# An antibody Fv against Immunity protein 53

The starting design was an antibody Fv that sat with both variable domains against Immunity protein 53 from Bacillales.

Target sequence: MRKYVKLEVPEVNIHPLRITEGWKVNYNNFFEIDPRNLEPDDDCWFMFTESLLQLYHEKSSITLDLGWNLDISPDGNYLVWIIKNMDWENPIHEFTSDNYKKVIEYIEFHLKQITFTW

Starting design: VH: EVQLVQSGAEVKKPGESLKISCKGSGYRFLFFDIGWVRQMPGKGLEWMGDIYPLSGFTTYSEKFKVQVTISADKSISTAYLQWSSLKASDTAMYYCARLPLKNASDDELNTIYWGQGTLVTVSS VL: DIVMTQTPLSLSVTPGQPASISCRSSQSVLSKPRKSYLHWYLQKPGQSPQLLIYKASNRASGVPDRFSGSGSGTDFTLKISRVEAEDVGVYYCSQEFNLPYTFGQGTKVEIK

Here is the predicted structure of the unmutated complex.
């Protein structure tokens, strides 16, 4: 069990994601922090929760959702779901990785593809 | 212990501005969403919106998004609910709540904590 | 916004008798990646709301076993097997699945 401590305000920024035309940001708490660079007891693990980023593309009715699948746990990983018509039970694409750069590449690829297609 | 302490009751006139506060202590304030809930006299609970203090990102219910502003001051672990011009229909009890993490192993982290409420009365 | 509809809006119950409250969402709150977050709260007179049931069927810490929740997708039920005097108050369902979160209208439970 982690000890509960007071933190100073971390000097972190939201990742400057390349969001293409047509996408609305429902929420964005996806910070510029690579989990591979964090020690297991790092307080920055509090930034790794199931609700990191959600983008909605209205023309296609597609949602892109990013989370960390085990809240605050170093044993978790990123989970990207791409959902059409709010059908969360049947995602059209899914991607799982603990690799920060691969997750960014995957997200930006699909944002562009969907903007270009629709 | 996790505590949310809200500012005191307010009596206001229509057209006045107001900012009420919710100070969190006993937990890592920056990393938990703070929600605001309205309860009009004799009525039910309504989620108004929430803020993630670290990023400042806010979400509003459609009903409230042009009526109020939700903000936070990270340096003093405080969230705010603010009106630029109060109406008599804004008379209500307002609660803040620290929203839980959803898949953490600690019971405390998975628990919602409510403030004591702030009564706002708007009358001529 | 996901609309949550509770029935009934009020109940008058003889102590020791069961009670049942229904909650229906305007769209499914069940998803493979995020799991449904349909919760039940009790607001006792003069108090802040308190969590009873989370994720449709899990009792919160300290909640008596006479409270149970069931359902998935769009239809959910809270049951109280034997209503006691301290159970008086207003019961709310809440979806915390998609922002913005929403409450049902509430169900007032009174003792006959």
């Amino acid at each position: 069990m982690r000890k509960y401590v007071k933190l100073e305000v971390p000097e972190v920024n939201i990742h400057p994601l390349r969001i293409t035309e047509g996408w609305k940001v429902n929420y964005n708490n996806f910070f510029e922090i690579d989990p591979r660079n964090l020690e297991p007891d790092d307080d920055c693990w509090f930034m790794f929760t199931e609700s990191l980023l959600q983008l909605y593309h209205e023309k296609s009715s597609i949602t892109l959702d990013l989370g960390w699948n085990l809240d605050i746990s170093p044993d978790g990983n990123y989970l990207v779901w791409i959902i059409k018509n709010m059908d969360w039970e049947n995602p059209i694409h899914e991607f799982t990785s603990d690799n920060y750069k691969k997750v960014i590449e995957y997200i930006e690829f699909h944002l562009k593809q969907i903007t270009f297609t629709w | 212990e996790v505590q949310l302490v809200q500012s005191g009751a307010e009596v206001k006139k229509p057209g006045e501005s107001l900012k009420i506060s919710c100070k969190g202590s006993g937990y890592r304030f920056l990393f938990f969403d703070i929600g605001w809930v309205r309860q009009m006299p004799g009525k039910g609970l309504e989620w108004m919106g929430d803020i993630y203090p670290l990023s400042g990102f806010t979400t509003y219910s459609e009903k409230f998004k042009v009526q109020v502003t939700i903000s936070a001051d990270k340096s003093i672990s405080t969230a705010y609910l603010q009106w630029s011009s109060l109406k008599a229909s804004d008379t209500a009890m307002y609660y803040c709540a620290r929203l839980p993490l959803k898949n953490a192993s600690d019971d405390e982290l998975n628990t919602i904590y409510w403030g004591q409420g702030t009564l706002v009365t708007v009358s001529s | 916004d996901i609309v949550m509809t509770q029935t009934p809006l009020s109940l008058s119950v003889t102590p020791g008798q069961p009670a049942s409250i229904s909650c229906r969402s305007s769209q499914s709150v069940l998803s493979k990646p995020r799991k449904s977050y349909l919760h039940w709260y009790l607001q006792k007179p003069g108090q802040s709301p308190q969590l009873l049931i989370y994720k449709a069927s899990n009792r919160a810490s300290g909640v008596p076993d006479r409270f149970s929740g069931s359902g998935s997708g769009t239809d959910f039920t809270l049951k109280i097997s034997r209503v006691e005097a301290e159970d008086v108050g207003v019961y709310y369902c809440s979806q915390e699945f998609n922002l913005p979160y929403t409450f049902g209208q509430g169900t007032k439970v009174e003792i006959k």

All structures and binding outcomes here were computed, not measured. Numbering runs sequentially along each chain; H: and L: mark the binder's heavy and light chains, and target residues have no prefix.

CDR-H1 lay against the helical residues D43, F46 and M47, while CDR-H2 covered the strand around Y27. CDR-H3 met the loop acids E50 and D71, and the light chain reached from E50 to W81 and W88. Each trial modified the parent sequence, the best design up to that point.

## The E50 loop and the F46 helix

The first trial was L:S28→N + L:P33→M + L:Y37→R. The serine had grazed E89, the proline had no lasting contact, and the tyrosine hydrogen-bonded to E50. The change was predicted to hurt binding. Yet L:N28 hydrogen-bonded to E89, L:M33 lay against E50 and N69, and L:R37 formed a salt bridge with E50, so the contacts did not explain the loss.

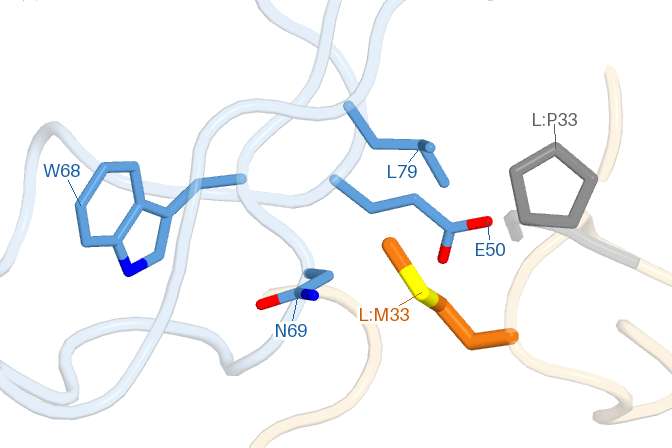
L:P33→M near E50, N69 and L79, with the old binder overlaid on the new pose, the old side chain gray, the new one orange and the target blue. Dashes in these pictures mark polar contacts in a single prediction; the text counts only contacts that most of the models share.

Next came H:R28→F + H:Y52→F + H:F57→H + H:L101→I. The arginine had paired with D43, the tyrosine touched N29 and target F31, the phenylalanine covered V25 to Y27, and the leucine skimmed T49, D71 and I72. With these included, the binder was expected to underperform the parent sequence. H:F28 and H:I101 found new packing and H:F52 kept the old partners, but the D43 salt bridge vanished and H:H57 reached only Y27. Those losses may have outweighed the gains.

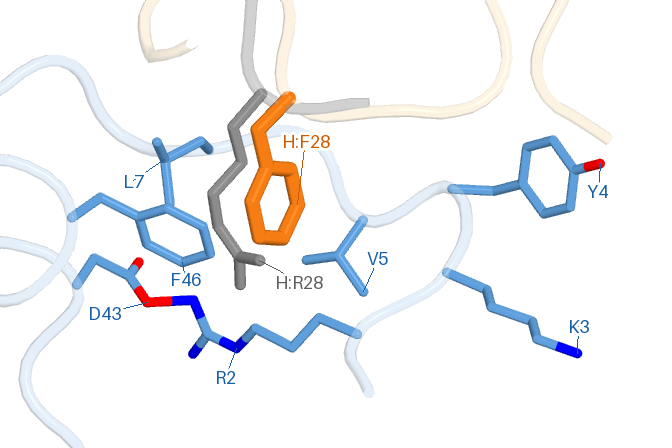
H:R28→F among R2, V5, L7, D43 and F46.

H:Y27→I + H:L54→E + H:N103→R altered a residue with a backbone hydrogen bond to Y4, a leucine against P10, target F31 and M47, and an asparagine bonded to E50 and D71. The computed call: far worse. No reliable pose emerged, though burying a carboxylate in the leucine's nonpolar site was a plausible cost.

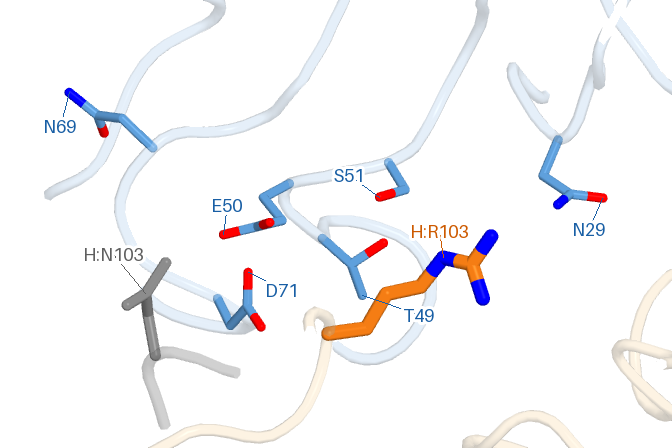
H:N103→R overlaid on the earlier pose, near E50, N69 and D71.

In H:R28→K + H:A104→S, the arginine had contacted D43 and F46, and the alanine only brushed D71. The change was predicted to help binding, and both replacements entered the parent sequence. Lysine preserved the salt bridge and F46 packing, while the serine stayed peripheral. Elsewhere, H:L101 settled against D71 and I72 and L:S28 hydrogen-bonded to E89, so the benefit may have been indirect.

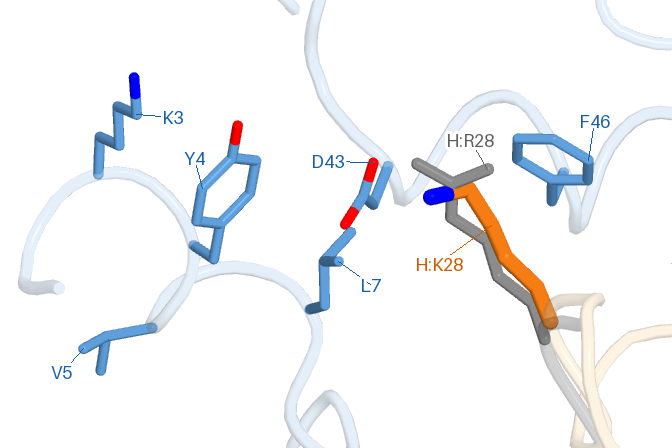
H:R28→K beside D43 and F46.

## The tryptophans and the helical face

H:N103→V + L:K32→N replaced an asparagine with a backbone hydrogen bond to D71 and a lysine that now paired with D65 while lying on W81. Carrying both, the binder was expected to trail the parent sequence. The pose shifted, with H:V103 against T49 and D71, and L:N32 hydrogen-bonding to D65 beside W81 and W88. Losing the charge pair, the D71 bond or some CDR-H2 packing could have been responsible.

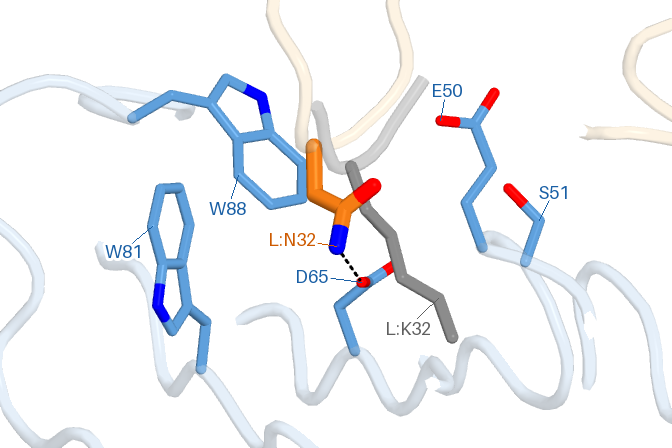
L:K32→N near D65, W81 and W88, with the old binder overlaid on the new pose.

The next trial was H:F31→Y + H:S55→L + L:L30→V + L:L99→V. The phenylalanine had nestled against P10, F46 and M47, the serine hydrogen-bonded to N29, and the leucines touched E89 and Y27 respectively. The predicted call: far worse. The binder could not be placed with confidence. Perhaps the added hydroxyl suited the nonpolar patch poorly, or the serine's bond was missed.

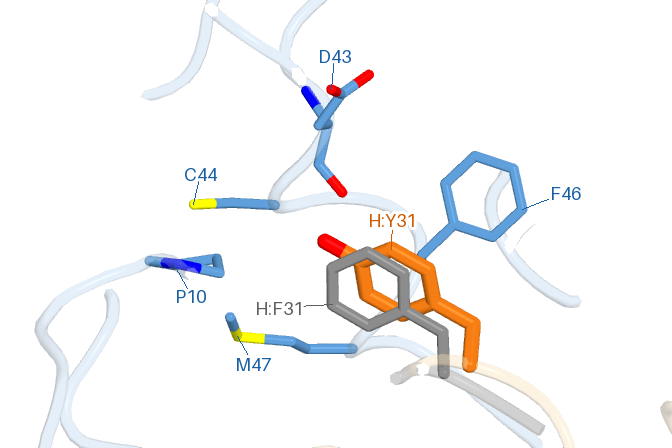
H:F31→Y overlaid on the earlier pose, beside P10, F46 and M47.

H:K28→M + H:S104→I + L:F97→V exchanged the partner of D43, a serine skimming D71 and I72, and a ring resting on W88. The change was predicted to hurt binding severely. There was no dependable pose, but methionine cannot form a salt bridge and valine offers an indole less surface, either of which might have mattered.

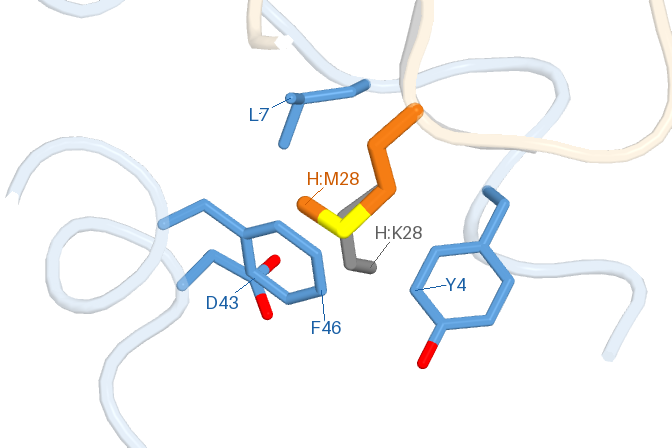
H:K28→M near Y4, L7, D43 and F46.

In H:L30→I + H:I112→T + L:P33→Y + L:N98→L, the leucine had touched V9, the asparagine grazed Q54 and W88, and the other two lacked stable contacts. With this set included, the binder was expected to outbind the parent sequence, and all four were carried forward. L:Y33 spread over E50, N69 and L79 and hydrogen-bonded to the E50 backbone. L:L98 leaned on W88, H:I30 reached both V9 and P10, and H:T112 stayed clear. The added packing probably helped, although no replacement was tested alone.

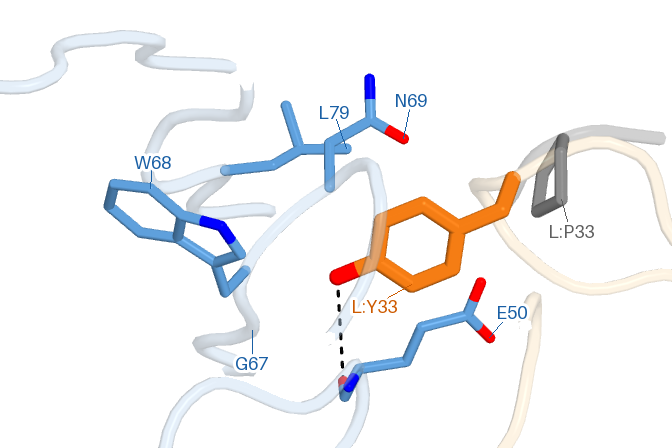
L:P33→Y beside E50, G67, W68, N69 and L79.

## Around D43 and D71

H:F31→A + H:N103→H removed the ring lying against P10, D43, F46 and M47, and an amide bonded to E50 beside D71. The computed call: far worse. H:H103 contacted D71 and I72, but H:A31 held nothing, and H:K28 lost both D43 and F46. This suggested that the ring had helped seat CDR-H1 on the helix.

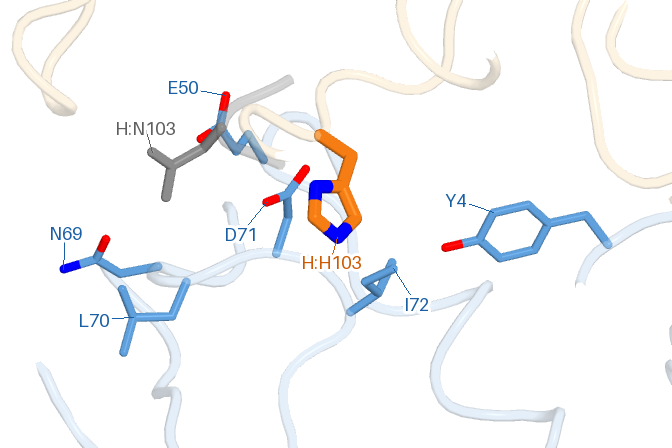
H:N103→H near E50, N69, D71 and I72.

Then came H:K28→N + H:T59→Y + H:E108→V + L:L98→T. The lysine had engaged D43 and F46, the threonine brushed N26, the glutamate had no regular partner, and the leucine touched W88. The change was predicted to hurt binding badly. H:N28 made only glancing contacts and L:T98 let go of W88, while the other two gained nothing. The shorter, neutral polar side chains probably cost a useful salt bridge and nonpolar packing.

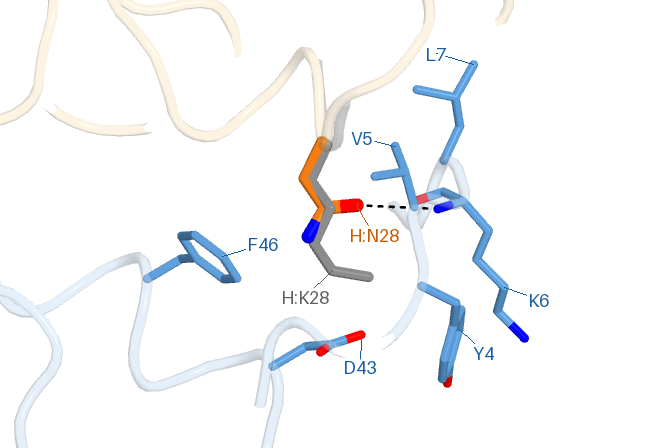
H:K28→N among Y4, V5, K6, D43 and F46.

## CDR-L1 and the interface rim

H:S105→E + H:N110→Q + L:S36→L involved residues with no persistent target contact. With these in place, the binder was expected to outbind the parent sequence, and all three were kept. The new side chains also stood clear, although L:Y33 now reached G67. The contacts offered little explanation for the gain.

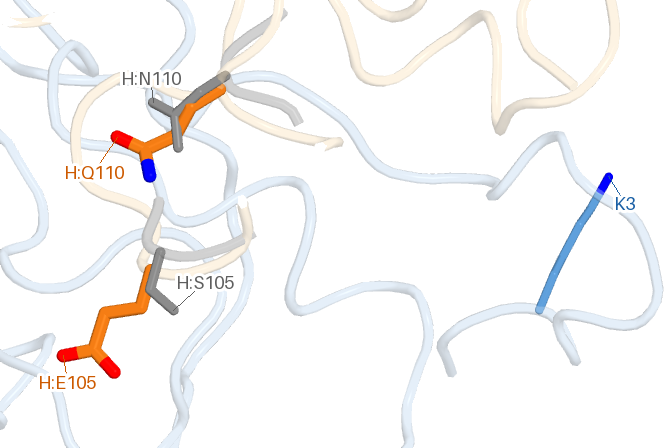
H:S105→E + H:N110→Q, shown with target K3.

In H:F32→V + L:K32→V + L:Y33→H + L:Y37→N, the phenylalanine had touched F46 and the lysine D65, L79 and W81. Both tyrosines met E50, with L:Y33 also covering G67 to N69 and L79. The predicted call: far worse. No trustworthy pose resulted, plausibly because so much aromatic surface disappeared along with the charge facing D65.

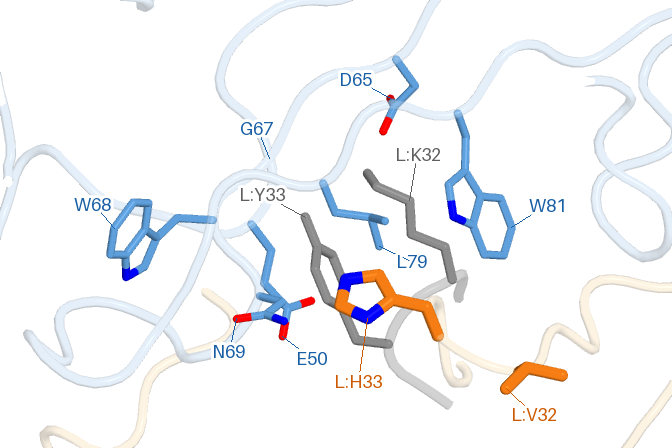
L:Y33→H + L:K32→V near E50, D65, N69, L79 and W81.

## CDR-L3 and the P10 patch

H:L109→A + L:L99→Y replaced one leucine that skimmed F46 and I72 and another that rested on Y27. The change was predicted to hurt binding. The alanine lost touch and the tyrosine only grazed Y27, so the leucines may simply have fitted better.

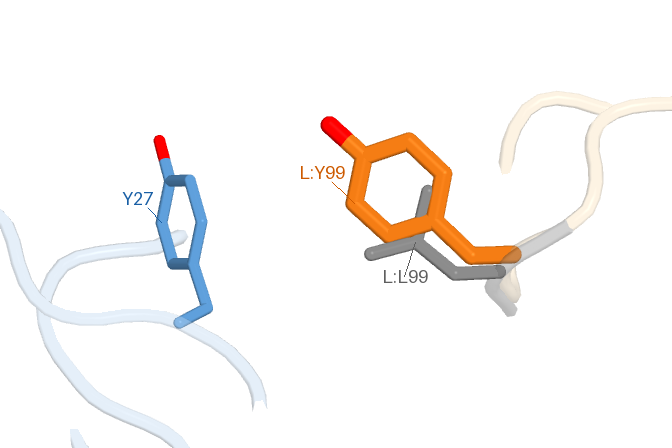
L:L99→Y beside Y27.

H:F31→H + H:S104→Y + L:Y37→D changed the ring on P10, F46 and M47, a serine brushing D71, and a tyrosine against E50. With these included, the binder was expected to fall far behind the parent sequence. Its placement was uncertain. A polar ring in the hydrophobic patch and an acid facing E50 were both likely liabilities.

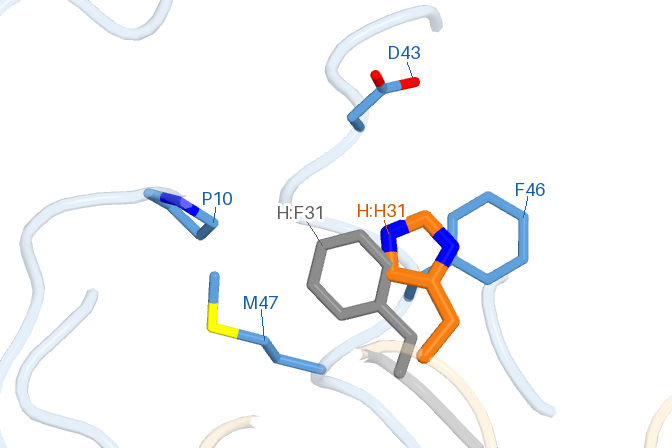
H:F31→H overlaid on the earlier pose, near P10, D43, F46 and M47.

In H:I30→L + H:F31→R + H:L54→G + L:L99→I, the heavy-chain residues had together covered target V9, P10, F31, F46 and M47, while L:L99 touched Y27. The computed call: far worse. The prediction gave no convincing pose. Introducing a charge while deleting a leucine side chain probably disrupted the hydrophobic cluster.

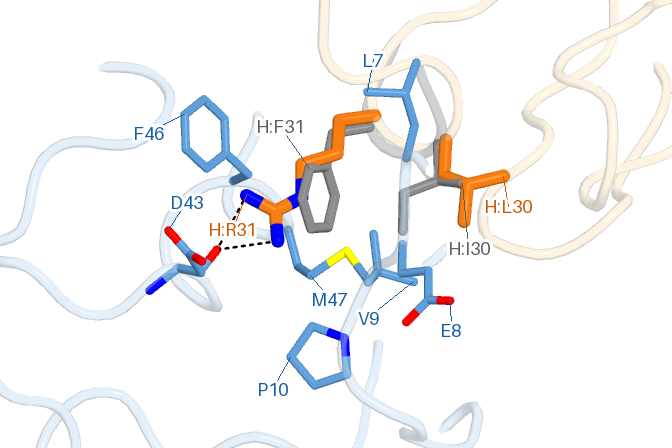
H:F31→R + H:I30→L near V9, P10, F46 and M47.

L:F97→Y + L:L98→I altered neighbours that both lay against W88. The change was predicted to hurt binding. Isoleucine kept its contact, but tyrosine scarcely reached the indole. Looser packing there may have outweighed the new hydrogen bonds from L:K32 to the backbones of D65 and L79.

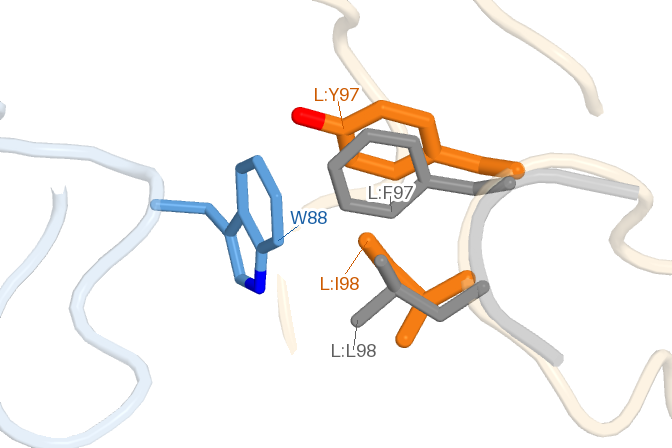
L:L98→I + L:F97→Y beside W88.

## The whole interface

The best design combined H:R28→K + H:L30→I + H:A104→S + H:S105→E + H:N110→Q + H:I112→T + L:P33→Y + L:S36→L + L:N98→L. It was predicted to bind far better than the start, with a confidently modelled interface.

Final design: VH: EVQLVQSGAEVKKPGESLKISCKGSGYKFIFFDIGWVRQMPGKGLEWMGDIYPLSGFTTYSEKFKVQVTISADKSISTAYLQWSSLKASDTAMYYCARLPLKNSEDDELQTTYWGQGTLVTVSS VL: DIVMTQTPLSLSVTPGQPASISCRSSQSVLSKYRKLYLHWYLQKPGQSPQLLIYKASNRASGVPDRFSGSGSGTDFTLKISRVEAEDVGVYYCSQEFLLPYTFGQGTKVEIK

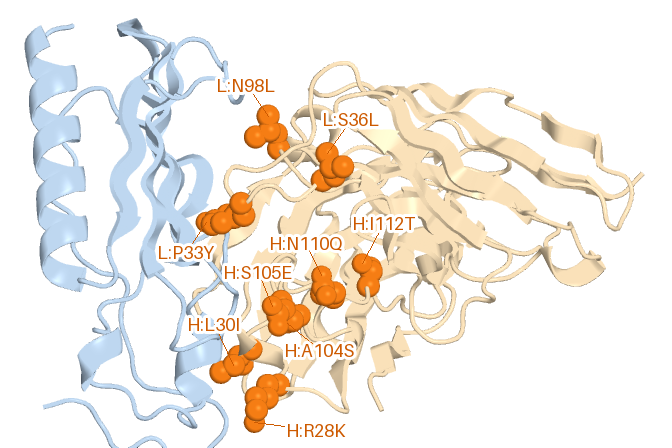
The final complex, with the target pale blue, the binder pale orange and side chains that differ from the start as orange spheres.

The predictions favored hydrophobic cover for target V9, P10, F31, F46 and M47, supplied by H:I30, H:F31, H:F32 and H:L54, with H:F57 along the Y27 strand. They favored lysines at H:28 and L:32, each pairing with an aspartate while laying its aliphatic stem on an aromatic ring. Around E50, N69 and D71, the preferred design combined the charge of H:K102, hydrogen bonds from H:N103 and tyrosines at L:33 and L:37. Nonpolar L:F97 and L:L98 suited W88, as L:L99 suited Y27.

The predictions disfavored sets that shrank H:F31 or made it more polar, put an acid at H:54 or L:37, removed the positive charges facing D43 or D65, or loosened CDR-L3 packing. Since every trial combined replacements, each of these single-position preferences remained an inference.